# Designing a minibinder for a GIY-YIG domain-containing protein from the Patescibacteria group

Target sequence: MPRILTWSSLQLLESSIIDNLPQEAGVYRLSYKSADGPYYVFYVGQADNIRERLTQHLNGINTNPCVTTYIKNLKCYFVYTLIAESNLRKDIERTNYDHFKPKCNVQMPAGNFIDINYN

Starting binder sequence: SEEELQEYLNAELAIAEDFANGPFGGYSKKQRKTLKKIIKLLKKARDGDATDEEYAELDRLWAEFWKSVREDQ

The predicted pose of the binder on its target:
Amino acid sequence: MPRILTWSSLQLLESSIIDNLPQEAGVYRLSYKSADGPYYVFYVGQADNIRERLTQHLNGINTNPCVTTYIKNLKCYFVYTLIAESNLRKDIERTNYDHFKPKCNVQMPAGNFIDINYN
Amino acid sequence: SEEELQEYLNAELAIAEDFANGPFGGYSKKQRKTLKKIIKLLKKARDGDATDEEYAELDRLWAEFWKSVREDQ
Repeated sequence: MPRILTWSSLQLLESSIIDNLPQEAGVYRLSYKSADGPYYVFYVGQADNIRERLTQHLNGINTNPCVTTYIKNLKCYFVYTLIAESNLRKDIERTNYDHFKPKCNVQMPAGNFIDINYN
Repeated sequence: SEEELQEYLNAELAIAEDFANGPFGGYSKKQRKTLKKIIKLLKKARDGDATDEEYAELDRLWAEFWKSVREDQ
């Protein structure tokens, strides 16, 4: 039976939205919308402070060139789930990586696979 | 720095090759033709062989590609 996580709705990656996020630990995904309708996840991450981390990505701070290129050139979106426990965040990050195969995660995250919901 | 330039070029090459050859649908014939030109110039730049004119052409091709992709959004 999968672990049931509370994922946010899909939100536009912009400062007005990010500034309203809680300053809490969590796991997130970055995506862009294709012309054909689906959203493509290009990066998965986890952080001690999701507001701070998403602000960094939006501004190209401590962010790899692949992620920066997508955010600079395309309208991008995010979802997140708040997870206080560090090891669980690493497991969810790894599981997101295995599921979405995001192009901008050049290294496999350290966590273990766990069975989760994605929405 | 040279390390930063190589990291940047490798990231752009990975993106260009993924769009050109990957499973993301929706690529037009024009978009794929532009990506092939981008890939060729990126490889030349990574090898240290790109001229200033070729970097300018690379910038123009990326702008054309991203404009096309944004119009599809």

Every structure and binding outcome here comes from computation, and none from experiment.

## Step 1: E to F at position 12

What's the verdict on E to F at binder position 12? Favourable: predicted binding improves. E12, in the first helix, has no steady partner, whereas F12 rests against target T69, probably covering its methyl group. Binder Y8 and F24 also gain contact with target P65 and P38 respectively, while binder Q73 loses its hydrogen bond to the target K33 backbone. F12 is carried forward.

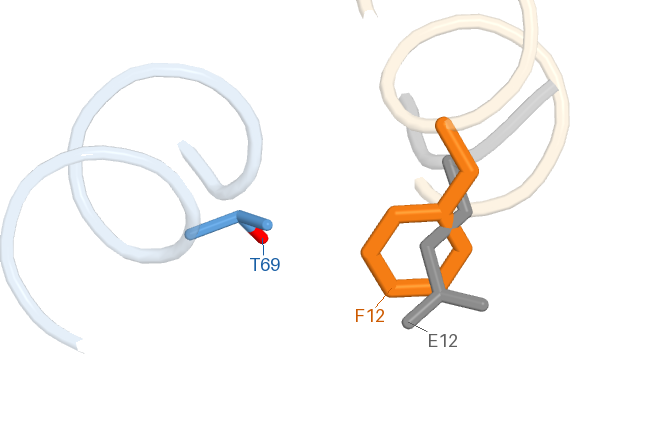
E to F at position 12 beside target T69, with the old side chain gray, the new one orange and target residues blue. Dashes in these pictures mark polar contacts in a single prediction; the description keeps to bonds found in a majority of the models.

## Step 2: F to Y at position 19

Is binding better after F to Y at position 19, or not? It's predicted to be worse. F19, in the first helix, nestles against target Y32 and Y70, but the variant cannot be placed reliably. The added hydroxyl may be awkward to accommodate beside those rings. F19 stays.

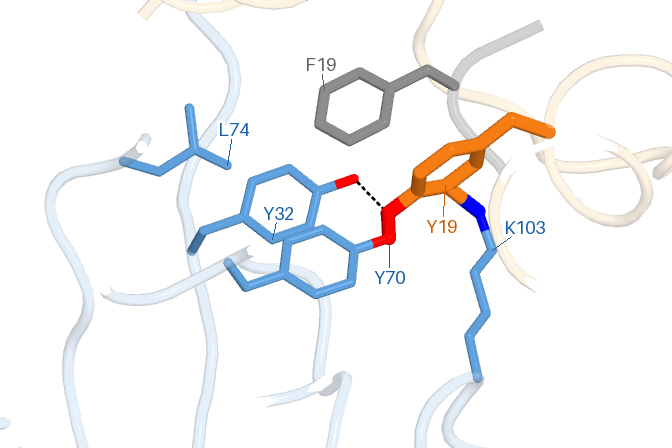
F to Y at position 19, with target Y32, Y70, L74 and K103.

## Step 3: F to M at position 19

Is binding lower or higher after F to M at position 19? Far lower, by prediction, and the binder's placement is uncertain. Methionine is hydrophobic but flexible, and probably cannot replace a flat ring against target Y32 and Y70. The running best is unchanged.

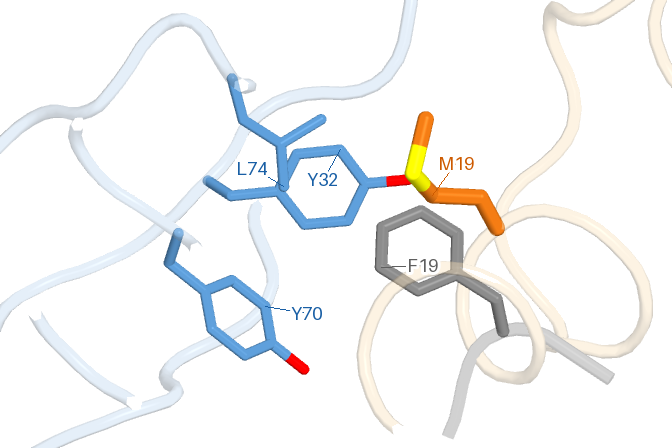
F to M at position 19, with target Y32, Y70 and L74.

## Step 4: W to S at position 66

How would you characterise binding after W to S at position 66? Severely impaired, in the prediction. W66, in the third helix, spans target T69, N73 and L74. No dependable arrangement emerges for the variant, plausibly because little serine leaves that surface uncovered. W66 is kept.

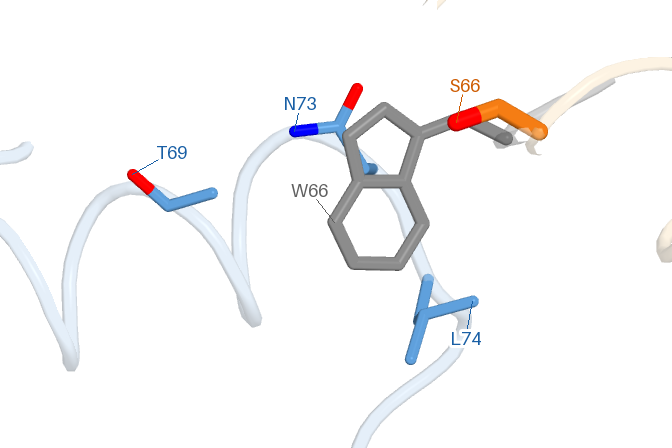
W to S at position 66, overlaid on the earlier pose, with target T69, N73 and L74.

## Step 5: F to E at position 12, S to T at position 28

Do F to E at position 12 and S to T at position 28 bring a gain in affinity? No, predicted affinity falls, and the pose is uncertain. The pair removes the ring beside target T69 and alters a binder loop residue with no steady target contact. Step 1 suggests that losing F12 matters, though the effects are not separated here. Neither mutation is kept.

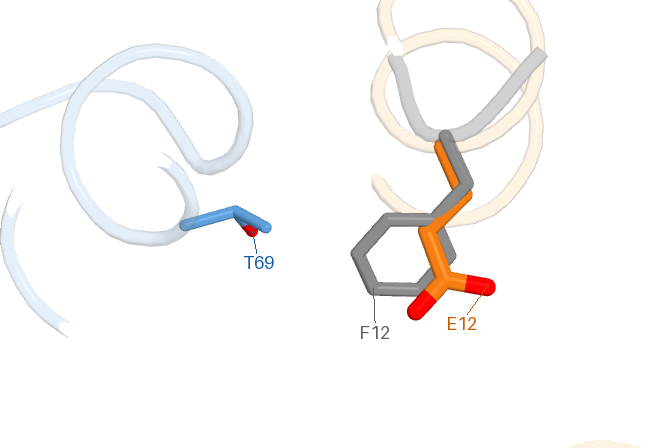
F to E at position 12, with target T69.

## Step 6: D to A at position 18

Relative to the running best, does D to A at position 18 give a tighter or a looser binder? Much looser, as modelled. D18, in the first helix, hydrogen-bonds to target Y70 and lies against target K103, whose positive charge should suit a carboxylate. Alanine offers neither the bond nor the charge, which may explain why the variant finds no reliable pose. D18 remains.

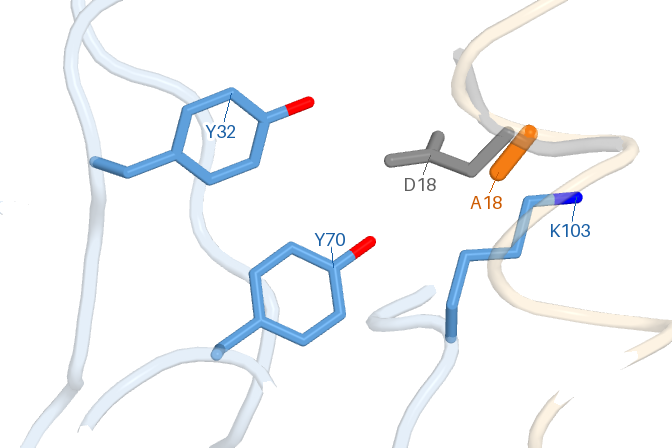
D to A at position 18, overlaid on the earlier pose, with target Y32, Y70 and K103.

## Step 7: G to R at position 22

What's the verdict on G to R at position 22? Strongly favourable: predicted binding improves greatly. G22, in a loop, makes no steady target contact. R22 hydrogen-bonds to target Y32 and leans on target Y40. Arginine's reach and flat, hydrogen-donating tip seem well suited to these tyrosines. R22 joins the running best.

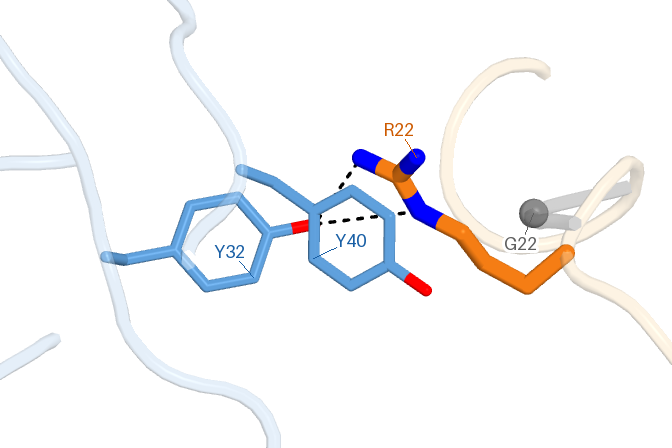
G to R at position 22, with target Y32 and Y40.

## Step 8: A to I at position 14, A to Y at position 20

Is binding better after A to I at position 14 and A to Y at position 20, or not? Better, the prediction says. Both lie in the first helix. A14 only grazes target K103, while the larger I14 settles against it, probably along lysine's hydrocarbon stem. Position 20 has no steady partner before or after. Neither mutation is tested alone, so the credit cannot be assigned. Both are carried forward.

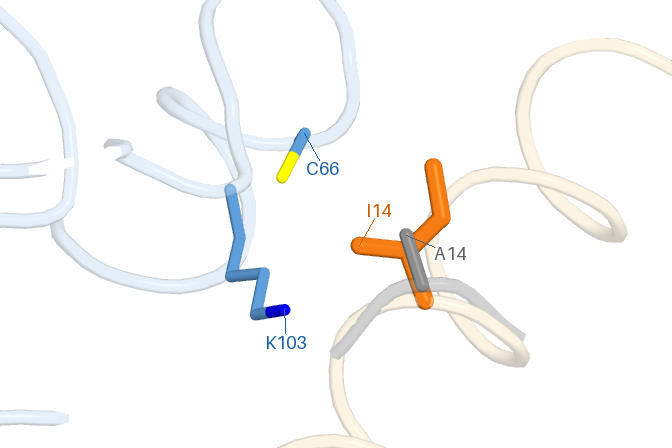
A to I at position 14, with target C66 and K103.

## Step 9: F to H at position 19

Is binding lower or higher after F to H at position 19? Lower, as computed. H19 retains the contacts with target Y32 and Y70 and adds a hydrogen bond to Y70. Binder W66 also reaches that tyrosine, but binder D18 loses its bond to it. The site seems to prefer phenylalanine's nonpolar ring to a more polar one, even with a new hydrogen bond. F19 stays.

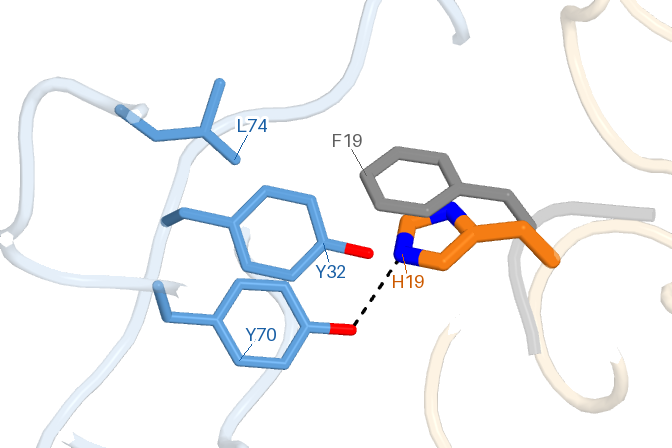
F to H at position 19, with target Y32, Y70 and L74.

## Step 10: D to S at position 18

How would you characterise binding after D to S at position 18? Predicted binding is badly impaired, with no trustworthy pose. Serine can hydrogen-bond, but is shorter than aspartate and uncharged. Together with step 6, this suggests that target Y70 and K103 call for the carboxylate's reach or charge. D18 is retained.

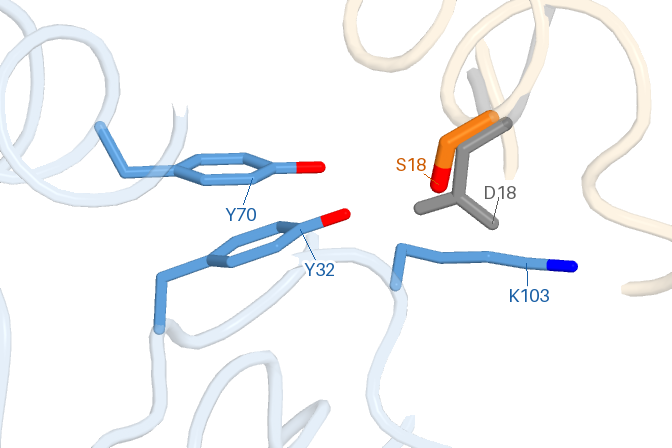
D to S at position 18, overlaid on the earlier pose, with target Y32, Y70 and K103.

## Step 11: E to Y at position 7

Is E to Y at position 7 a gain-of-affinity mutation? No, it sharply reduces predicted affinity. E7, early in the first helix, only brushes target P65. Y7 makes fuller contact, and binder D18 gains a hydrogen bond to target Y32. These added contacts do not explain the loss. The mutation is dropped.

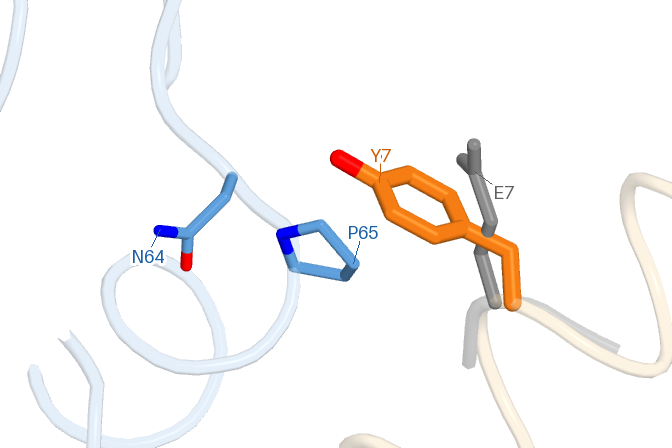
E to Y at position 7, with target N64 and P65.

## Step 12: E to D at position 7, I to E at position 15

Relative to the running best, do E to D at position 7 and I to E at position 15 give a tighter or a looser binder? Far looser, by prediction, and its placement is unresolved. E7 is marginal to the interface, whereas I15, in the same helix, sits against target C66, T69 and Y70. A charge on that largely nonpolar patch is the likelier problem, though neither mutation is isolated. Both are discarded.

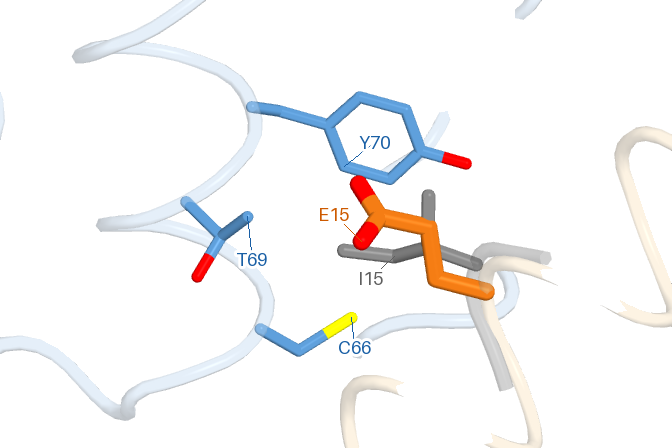
I to E at position 15, overlaid on the earlier pose, with target C66, T69 and Y70.

## Step 13: F to K at position 12

What's the verdict on F to K at position 12? Very unfavourable, with much weaker predicted binding. K12 keeps the contact with target T69 and adds a hydrogen bond to it. Binder E7 replaces Y8 against target P65, and binder D18 bonds to target Y32. Since glutamate also trails phenylalanine here, a hydrophobic ring probably suits this spot better than either charge. F12 stays.

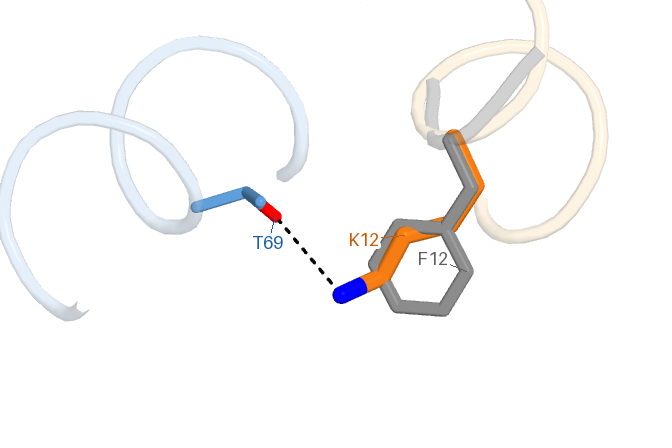
F to K at position 12, with target T69.

## Step 14: E to A at position 7, F to R at position 24

Is binding better after E to A at position 7 and F to R at position 24, or not? Better, as modelled. A7 skims target P65 just as E7 does, while the loop mutation trades F24's contact with target P38 for an arginine with no steady partner. Binder W66 gains contact with target Y70, and binder D18 loses its bond to that residue. The contacts give no clear reason for the gain, and neither mutation can be credited alone. Both enter the running best.

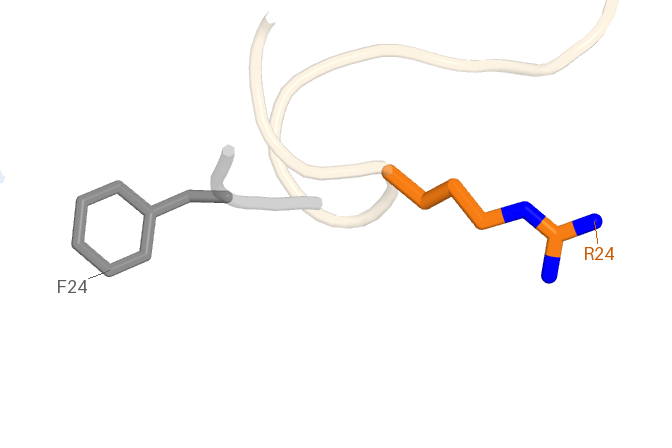
F to R at position 24, with the old binder overlaid on the new pose and no target residue close enough to draw.

## Step 15: W to F at position 66

Is binding lower or higher after W to F at position 66? Much lower, in the prediction. W66 now covers target Y70, N73 and L74, but F66 reaches only L74. The first helix's contacts shift too: binder A11 and I15 lose target C66, which binder I14 picks up, binder A7 closes on target P65, and binder D18 leaves target K103 and bonds to target Y32. As with serine, the smaller side chain seems unable to span the site. W66 is kept.

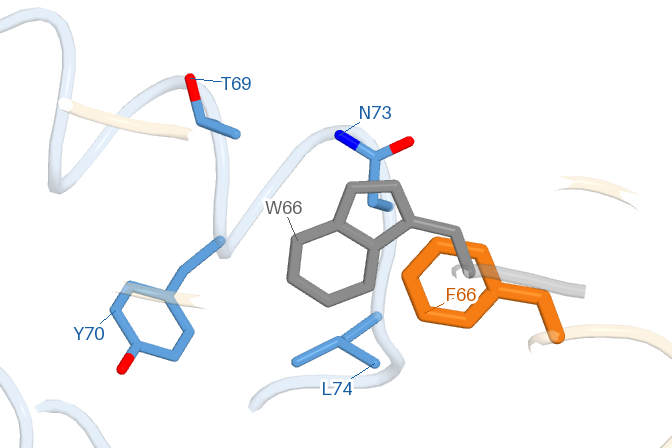
W to F at position 66, with target T69, Y70, N73 and L74.

## Step 16: F to W at position 19, R to M at position 22

How would you characterise binding after F to W at position 19 and R to M at position 22? Heavily impaired, by prediction, with no dependable pose. Tryptophan may crowd target Y32 and Y70, while methionine cannot reproduce R22's hydrogen bond to Y32. Either or both could be responsible, and neither is kept.

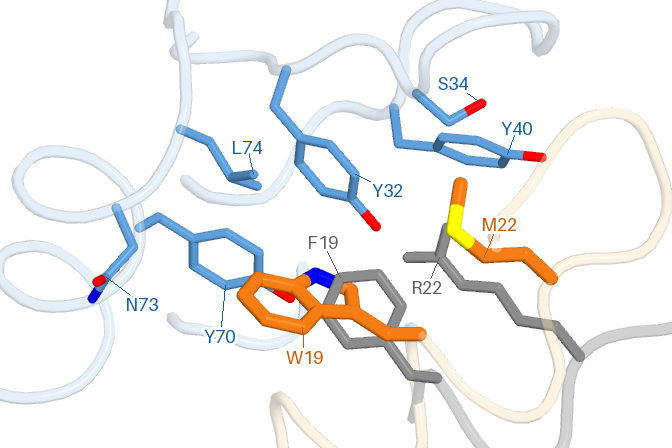
F to W at position 19 and R to M at position 22, with target Y32, S34, Y40, Y70, N73 and L74.

## The overall best design

The design from step 14 is the best overall, with a confidently modelled interface and far better predicted binding than the start. It carries the new residues A7, F12, I14, Y20, R22 and R24.

Final binder sequence: SEEELQAYLNAFLIIAEDFYNRPRGGYSKKQRKTLKKIIKLLKKARDGDATDEEYAELDRLWAEFWKSVREDQ

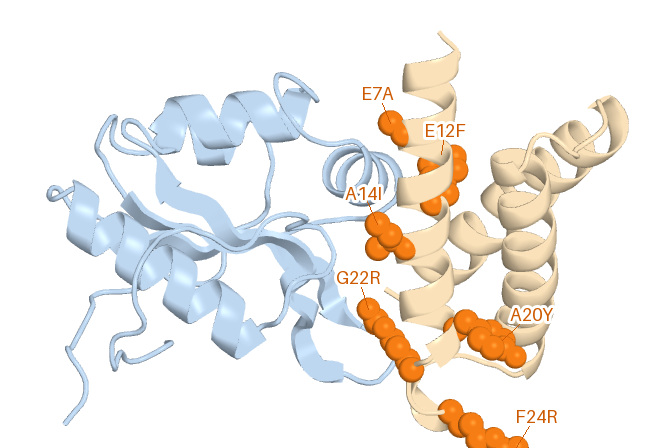
The final complex, with the target pale blue, the binder pale orange and side chains that differ from the start as orange spheres.

## What this target wants from a binder

The predictions favour hydrophobic side chains along the target helix that holds P65, C66, T69 and Y70, supplied by binder Y8, A11, F12, I14's neighbour I15, and F19. F19 also meets target Y32 and outperforms tyrosine, methionine and histidine. Position 66 favours tryptophan's broad ring across target Y70, N73 and L74. Binder V69, R70, D72 and Q73 extend the interface over target N73, L74, K75 and A35, but are never varied.

Among polar residues, the predictions favour arginine at position 22, against target Y32 and Y40, and aspartate at position 18, which lies with binder I14 beside target K103. D18's hydrogen-bond partner varies, ending as target Y40, so its charge may matter more than any particular bond.

The predictions argue against charge at position 12 and probably 15, smaller residues at 18 or 66, replacing F19, and tyrosine at 7. An added contact or hydrogen bond does not by itself mean better predicted binding.